A tryptophan, sharing a helical stretch with a histidine and a phenylalanine, marks one edge of this site on a RidA family protein from Minwuia. The rest is mostly loops, some acidic and one largely nonpolar. The binder is an antibody Fv, numbered sequentially along each chain. All structures and binding effects here are model predictions, and experiments might disagree.

Target: MKPEMIVPDGQGWAPKHFHMAPATRAKGMIWMSGVVANQSEAGDGAMEAAIEQAFETIGQTLAAAGSDWDHVVDITSYHTDLDGQMKTFMAVKDRYLKGPDYPAWTAISITALAIPTGVVEIKVTAVEKDG

Starting design: VH: DVQLQESGPSLVKPSQTLSLTCSVTGDSITNGSWSWIRKFPGNRLEYMGYVRRNGNIYYNPSLKSRISITRDTSKNQYYLDLNSVTTEDTATYYCANLFLDYWGQGTLVTVSA VL: DIVLTQSPATLSVTPGNSVSLSCRASQSVINYLHWYQQKSHESPRLLIKYASERASGIPSRFSGSGSGTDFTLSINSVETEDFGMYFCQQALLNPLTFGGGTKLEIK

Predicted structure:
Amino acid sequence: MKPEMIVPDGQGWAPKHFHMAPATRAKGMIWMSGVVANQSEAGDGAMEAAIEQAFETIGQTLAAAGSDWDHVVDITSYHTDLDGQMKTFMAVKDRYLKGPDYPAWTAISITALAIPTGVVEIKVTAVEKDG
Amino acid sequence: DVQLQESGPSLVKPSQTLSLTCSVTGDSITNGSWSWIRKFPGNRLEYMGYVRRNGNIYYNPSLKSRISITRDTSKNQYYLDLNSVTTEDTATYYCANLFLDYWGQGTLVTVSA
Amino acid sequence: DIVLTQSPATLSVTPGNSVSLSCRASQSVINYLHWYQQKSHESPRLLIKYASERASGIPSRFSGSGSGTDFTLSINSVETEDFGMYFCQQALLNPLTFGGGTKLEIK
């Protein structure tokens, strides 16, 4: 059985121009491409807004794939400045991943993202909701 | 209100090293990521490289063996060194933040014998 | 490197008229395309970020559109203070690159 490609509205650029799926779904599992929180201007408020937008995008992709925040099993966050970003990242993350059951989480520091103004890239794996 | 100011020589001889300083006021340079850009005669802009707030550096591959970007957090300054210059390096040099919404005034450097 | 081609190279306009400036990328930059204005003896000024978002303090007569490879900066009712150079810049991939510029001059 061939995996399904999930393309939420507004993410058609991913398969069309970059030959990648916003998410793939197979056997009840959902693998998302990493979502980059991209900061549009200087300042910590802009960093928070960028991270929040990344989480909004993840939520939209989860919904399109038949999942939700309660069905996320694993998150990896790739930080361009872990020490300077973690407080803000955790604050935003807590607004979407509220518990009491939390996904696995790995956070690491990296030298750079492909997008030069990227703050953090967030990789999510989820399962479908039980129908 | 972050402000950037370039300083350094206006004339450099071929084969020498072009060295410029960017002085940042209004914030600590450890709170931002900082770039060098140059504009050639004829209005062509070239992104030269940057230093991120975590200290990581990127150099444009077209310059990689000749360029060095460093910073001194105690002076709130960052620097450009461009080795082995030729007349083709004559340009107006700008410092700017990574987002390119804050720019210095620019400084013309002429490379001439 | 992602090449940005701006056209026209020079655009002569009478103040009060509207103009459109083109930027074409050699490969998709999604919406990671910014526009700058540079007047004589000044540093570049950010006008439009991410193809269509006006930067802080930029008059509403400036607008941007496009995505992928084709982008447009529009100036509705050009004012005398708008004459100068306009550059597009892609912010998707290193090395960051600029277009060759369009000179907007008085007719």
């Amino acid at each position: 059985m061939k995996p399904e490609m999930i393309v939420p509205d507004g993410q058609g650029w991913a398969p069309k121009h970059f030959h990648m799926a916003p998410a793939t779904r197979a056997k009840g599992m959902i693998w998302m491409s990493g979502v980059v929180a991209n900061q549009s201007e200087a300042g910590d408020g802009a960093m928070e807004a960028a991270i929040e937008q990344a989480f909004e995008t993840i939520g939209q992709t989860l919904a399109a794939a038949g999942s939700d925040w309660d069905h996320v099993v694993d998150i990896t966050s790739y930080h361009t400045d872990l020490d300077g970003q973690m407080k803000t990242f955790m604050a935003v993350k807590d607004r979407y991943l509220k518990g009491p059951d939390y996904p696995a989480w790995t956070a690491i520091s990296i030298t750079a993202l492909a997008i030069p103004t990227g703050v953090v890239e967030i990789k999510v794996t989820a399962v479908e909701k039980d129908g | 209100d972050v402000q950037l100011q370039e300083s350094g020589p206006s004339l450099v001889k071929p084969s020498q090293t072009l060295s410029l300083t960017c002085s940042v006021t209004g914030d600590s340079i450890t709170n931002g990521s900082w770039s060098w850009i140059r504009k050639f005669p004829g209005n062509r802009l070239e992104y030269m490289g940057y230093v991120r707030r975590n200290g990581n550096i990127y150099y444009n591959p077209s310059l990689k063996s000749r360029i060095s970007i460093t910073r001194d957090t105690s002076k709130n300054q960052y620097y450009l060194d461009l080795n082995s210059v030729t007349t083709e390096d004559t340009a107006t040099y700008y410092c700017a933040n990574l987002f390119l919404d804050y720019w210095g005034q620019g400084t013309l450097v002429t490379v001439s014998a | 490197d992602i090449v940005l081609t701006q056209s026209p190279a020079t655009l002569s306009v009478t103040p009060g008229n509207s103009v459109s400036l083109s930027c074409r990328a050699s490969q998709s930059v999604i919406n990671y395309l910014h526009w700058y204005q540079q007047k004589s003896h000044e540093s570049p000024r950010l006008l439009i970020k991410y193809a269509s978002e006006r930067a802080s303090g930029i008059p509403s007569r400036f607008s941007g559109s496009g995505s992928g490879t084709d982008f447009t900066l529009s100036i509705n009712s050009v004012e005398t203070e708008d004459f100068g150079m306009y550059f597009c810049q892609q912010a998707l991939l290193n090395p960051l690159t600029f277009g060759g510029g369009t000179k907007l001059e008085i007719k």

Binder residues are marked VH or VL. Each candidate is compared with the parent sequence, the best design so far.

## Candidate 1: CDR-H3

VH Leu98 rests on target Thr117, and VH Phe99 covers target Gln39, Glu41, Ala42 and Thr117. What does VH Leu98→Phe + Phe99→Asn do?

The pair is expected to reduce affinity sharply, and no reliable pose emerges. Replacing a broad ring with a small amide probably sacrifices packing, though neither swap is tested alone.

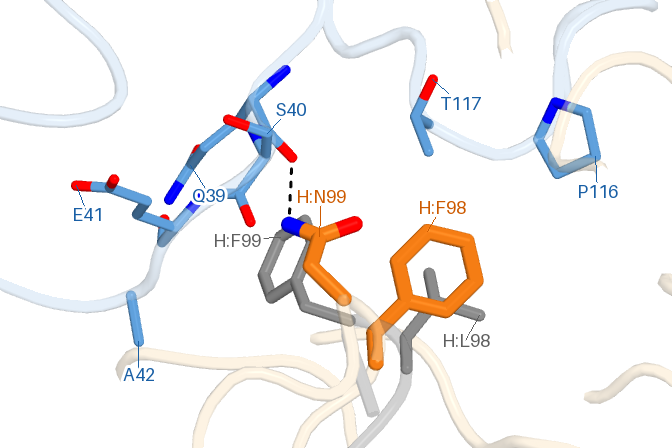
VH Leu98→Phe + Phe99→Asn near target Gln39, Glu41 and Thr117, with old side chains gray, new ones orange and target residues blue. These views use one predicted model apiece and draw its polar contacts as dashes; the text counts only contacts that most of the models share.

## Candidate 2: CDR-H2 and CDR-L1

VH Tyr50 grazes target Pro116, VL Ile30 meets target Trp13 and Phe18, and VL Tyr32 lies against target Asn38 and Ile115. How does VH Tyr50→Trp + VL Ile30→Leu + VL Tyr32→Asp fare?

Expected affinity falls steeply, with no dependable placement. A carboxylate beside nonpolar Ile115 is a plausible cause.

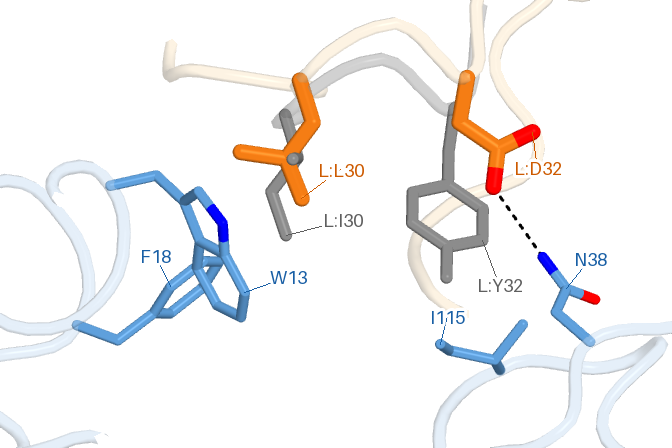
VL Ile30→Leu + Tyr32→Asp beside target Trp13, Phe18, Asn38 and Ile115.

## Candidate 3: three loops

VH Asn54 hydrogen-bonds to the target's Thr80 backbone, VH Phe99 covers the Gln39 loop, and VL Ala91 brushes target Ile115 and Pro116. What follows from VH Asn54→Thr + VH Phe99→Tyr + VL Ala91→Thr?

Affinity is expected to stay about level. VH Tyr99 adds a hydrogen bond to target Gln39, and VL Thr91 reaches target Thr117. However, VH Thr54 trades the backbone bond for packing on target Asp81, and VH Leu98 leaves Thr117. Gains and losses may cancel.

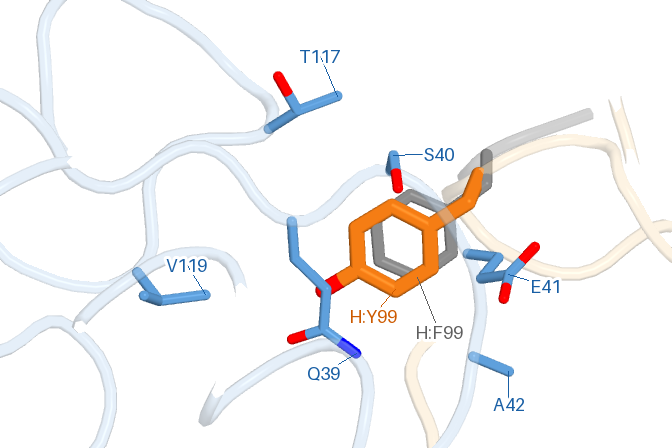
VH Phe99→Tyr against target Gln39 to Ala42 and Thr117.

## Candidate 4: CDR-L3

VL Leu92 packs against target Phe18 and Ile115, while VL Leu93 and Asn94 skim target Ala114 and Pro116. What about VL Leu92→Lys + Leu93→Val + Asn94→Glu?

This set is expected to reduce affinity greatly and yields no trustworthy pose. Charges are costly to bury, which may matter most at the nonpolar patch under VL 92.

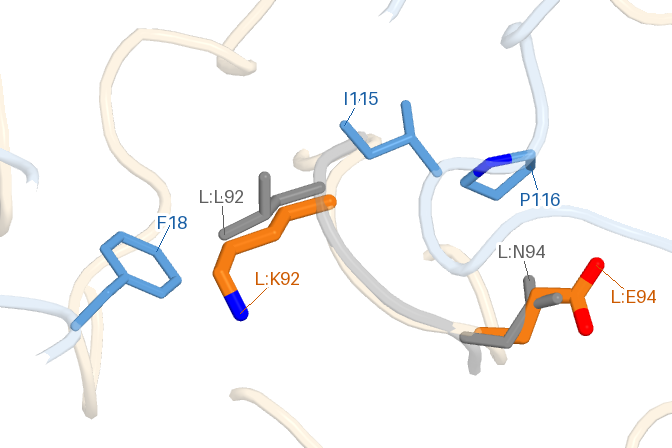
VL Leu92→Lys + Asn94→Glu near target Phe18, Ile115 and Pro116.

## Candidate 5: CDR-H2 and CDR-H3

VH Arg53 forms a salt bridge with target Asp81, and VH Leu98 touches target Thr117. How does VH Arg53→Lys + Leu98→Thr compare?

A large drop in affinity is expected, and the pose is uncertain. Lysine keeps the charge but lacks arginine's broad hydrogen-bonding group, while threonine offers less nonpolar surface than leucine. Either could matter.

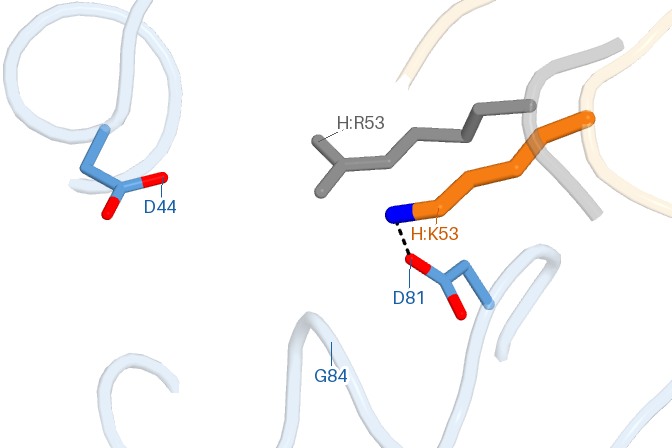
VH Arg53→Lys near target Asp44, Asp81 and Gly84.

## Candidate 6: the aromatic edge

VH Asn97 barely reaches target Ala42, while VL Ile30 and Leu92 flank target Phe18. What comes of VH Asn97→Gln + VL Ile30→Asp + VL Leu92→Pro?

The swaps are expected to reduce affinity severely, leaving no clear binding geometry. Aspartate likely suits the aromatic patch poorly, and proline may distort CDR-L3.

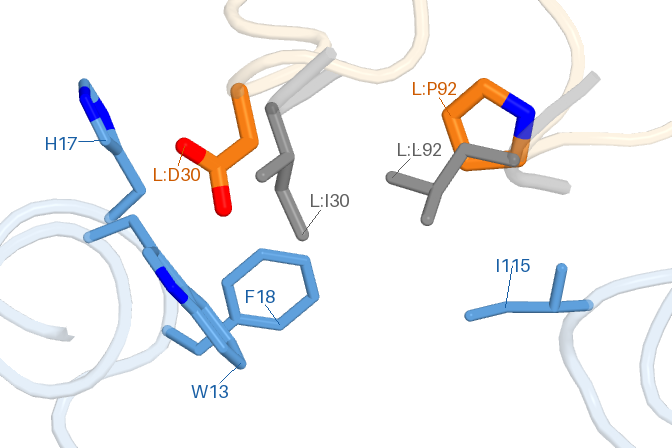
VL Ile30→Asp + Leu92→Pro beside target Trp13, Phe18 and Ile115.

## Candidate 7: VH 99 and VL 94

VH Phe99 spans the target's Gln39 loop and Thr117, whereas VL Asn94 hardly touches the target. What does VH Phe99→Met + VL Asn94→Asp bring?

Much lower affinity is expected, without a settled pose. Flexible methionine may be a poor substitute for a flat ring, though the added negative charge could also contribute.

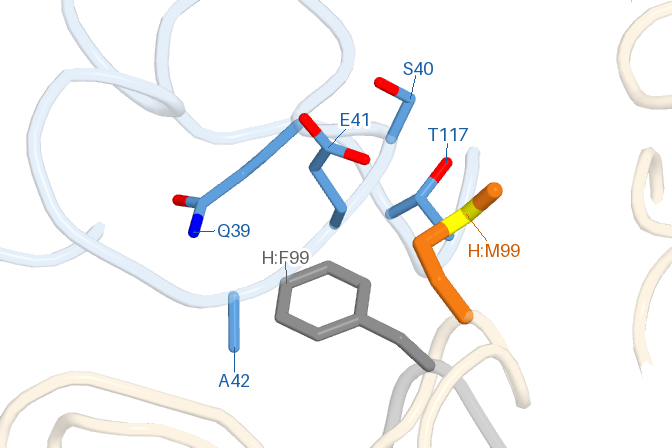
VH Phe99→Met near target Gln39 to Ala42 and Thr117.

## Candidate 8: the same positions

With those same contacts in the parent sequence, how does VH Phe99→Gly + VL Asn94→Val perform?

It too is expected to reduce affinity heavily, and no credible complex results. Glycine removes the side chain and loosens the loop. Every loss of the VH 99 ring has now accompanied a steep decline, suggesting that the ring matters.

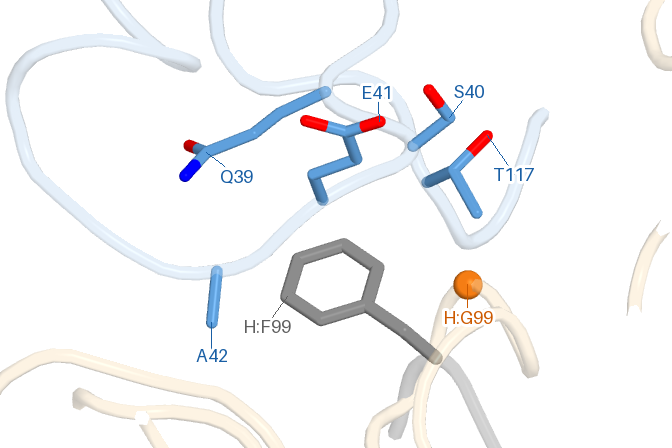
VH Phe99→Gly near target Gln39 to Ala42 and Thr117.

## Candidate 9: CDR-H3 and CDR-L3

VH Phe99 lies on the Gln39 loop, and VL Leu96 on target Pro116. What is the effect of VH Phe99→Tyr + VL Leu96→Met?

The pair is expected to enhance affinity greatly and enters the parent sequence. VH Tyr99 extends the ring's packing to target Ser40, while VL Met96 stays on Pro116. Elsewhere, VH Arg53 gains a salt bridge with target Asp44, and VH Arg52 bonds to the target's Gly118 backbone. The whole interface may seat better, but tyrosine cannot take sole credit, having also appeared in neutral candidate 3.

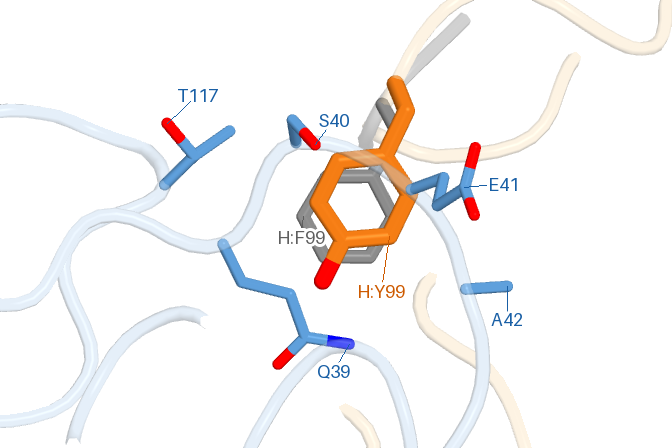
VH Phe99→Tyr against target Gln39 to Ala42 and Thr117.

## Candidate 10: around Pro116

VH Leu98 contacts target Thr117, and VL Asn94 now packs on target Pro116. Where does VH Leu98→Phe + VL Asn94→Arg lead?

Affinity is expected to rise, and both swaps are carried forward. VH Phe98 covers Pro116 as well as Thr117. VL Arg94 keeps Pro116 and hydrogen-bonds to the target's Leu113 backbone, although the Gly118 bond disappears. Rings pack well on proline, and arginine can reach distant carbonyls, so both may help. This also makes VH Asn99 the likelier problem in candidate 1.

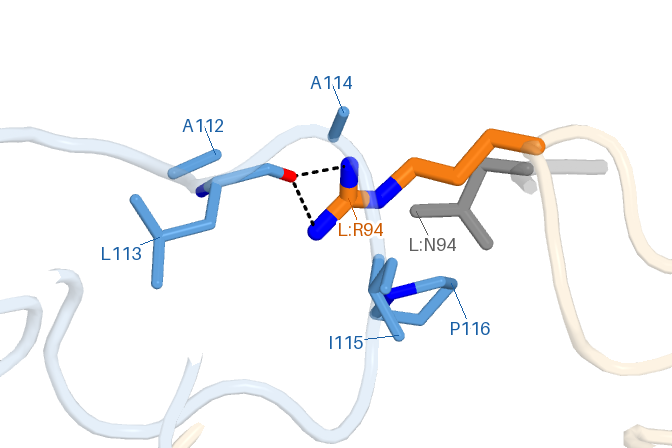
VL Asn94→Arg along target Ala112 to Pro116.

## Candidate 11: side-chain size

VH Phe98 covers target Pro116 and Thr117, and VL Ile30 meets target Trp13 and Phe18. What happens with VH Phe98→Trp + VL Ile30→Val?

They are expected to reduce affinity markedly. VL Val30 keeps both partners, but VH Trp98 loses Thr117, and VL Tyr50 loses its hydrogen bond to target Asn38. The bulkier ring may shift the fit, despite new hydrogen bonds nearby.

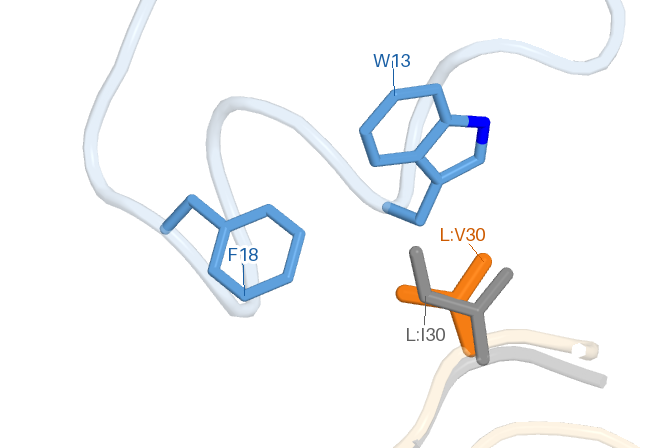
VL Ile30→Val beside target Trp13 and Phe18.

## Candidate 12: backbone partners

VH Asn56 and VL Arg94 hydrogen-bond to the target backbone at Thr111 and Leu113, respectively. What results from VH Asn56→Ser + VL Arg94→Tyr?

Expected affinity drops a long way. VH Ser56 only grazes Thr111, and VL Tyr94 merely packs on target Pro116. Losing those backbone bonds probably contributes, and the links to target Asp44 and from VL Tyr50 to Asn38 also go.

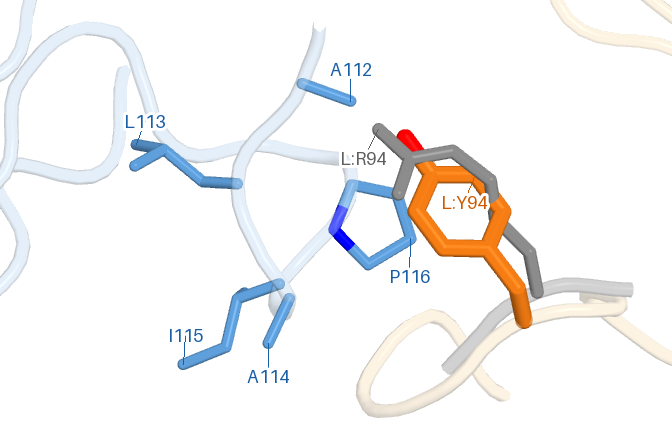
VL Arg94→Tyr along target Ala112 to Pro116.

## Candidate 13: CDR-H3, L1 and L3

VH Phe98 sits on target Pro116 and Thr117, VL Ser28 touches target His17, and VL Ala91 brushes target Ile115 and Pro116. How does VH Phe98→Tyr + VL Ser28→Phe + VL Ala91→Gly do?

The trio is expected to reduce affinity substantially. Yet VH Tyr98 bonds to the Pro116 backbone, VL Phe28 adds target Trp13 and Phe18, and VL Gly91 remains marginal. VL Tyr50 again loses its Asn38 bond, but the contacts do not clearly explain the decline.

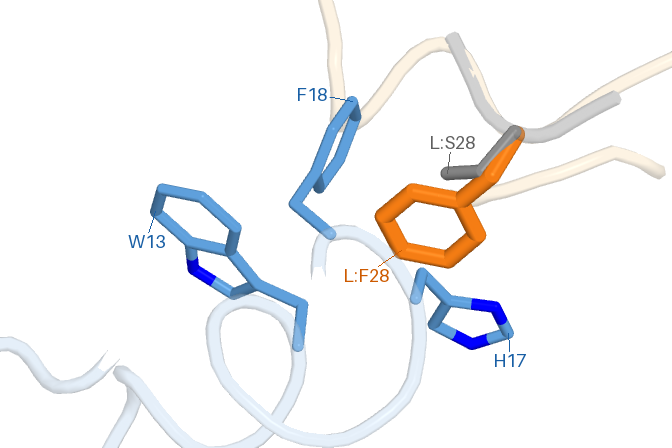
VL Ser28→Phe beside target Trp13, His17 and Phe18.

## Candidate 14: the periphery

VH Ile29 and Asp101 have no steady target contact, and VL Ala91 only skims Ile115 and Pro116. What does VH Ile29→Val + VH Asp101→Gln + VL Ala91→Thr achieve?

These swaps are expected to enhance affinity, and all are kept. VH Gln101 packs on target Glu41, so removing a negative charge may ease repulsion there. VH Val29 and VL Thr91 add no contacts, and VH Tyr99 leaves target Thr117.

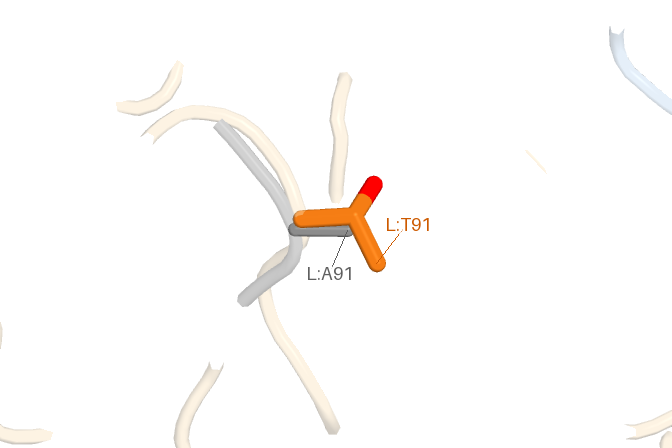
VL Ala91→Thr, with no target residue close enough to draw.

## What this target wants

Candidate 14 is the best design, combining its swaps with those of candidates 9 and 10. Its modelled interface is confident, and its expected affinity is far above the starting design's.

Final design: VH: DVQLQESGPSLVKPSQTLSLTCSVTGDSVTNGSWSWIRKFPGNRLEYMGYVRRNGNIYYNPSLKSRISITRDTSKNQYYLDLNSVTTEDTATYYCANFYLQYWGQGTLVTVSA VL: DIVLTQSPATLSVTPGNSVSLSCRASQSVINYLHWYQQKSHESPRLLIKYASERASGIPSRFSGSGSGTDFTLSINSVETEDFGMYFCQQTLLRPMTFGGGTKLEIK

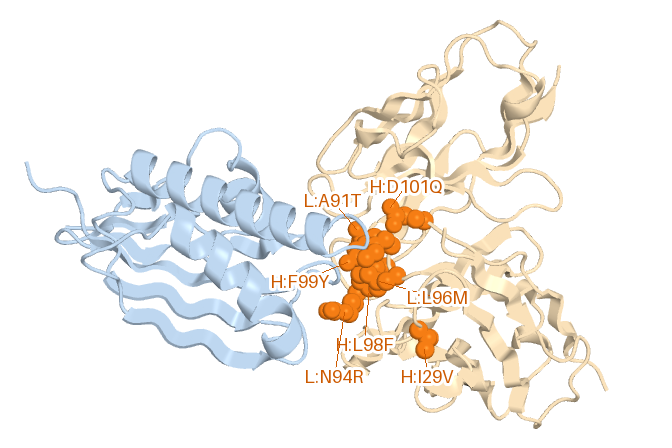
The final complex, with the target pale blue, the binder pale orange and side chains that differ from the start as orange spheres.

The predictions favor an aromatic ring at VH 99 over the target's Gln39 loop, and phenylalanine at VH 98 with methionine at VL 96 on target Pro116. Nonpolar VL Ile30 and Leu92, together with VL Tyr32, cover the target's Trp13, Phe18 and Ile115.

Around this packing, they favor VH Arg53 facing target Asp44 and Asp81, VL Lys49 and a neutral VH 101 beside target Glu41, and VL Tyr50 bonded to target Asn38. VH Arg52, Asn54 and Asn56 and VL Arg94 supply hydrogen bonds to the target backbone.

Since swaps always come in groups, the cautions are inferences: avoid charges on the nonpolar patch, losing the VH 99 ring, going beyond phenylalanine's size at VH 98, and giving up backbone hydrogen bonds.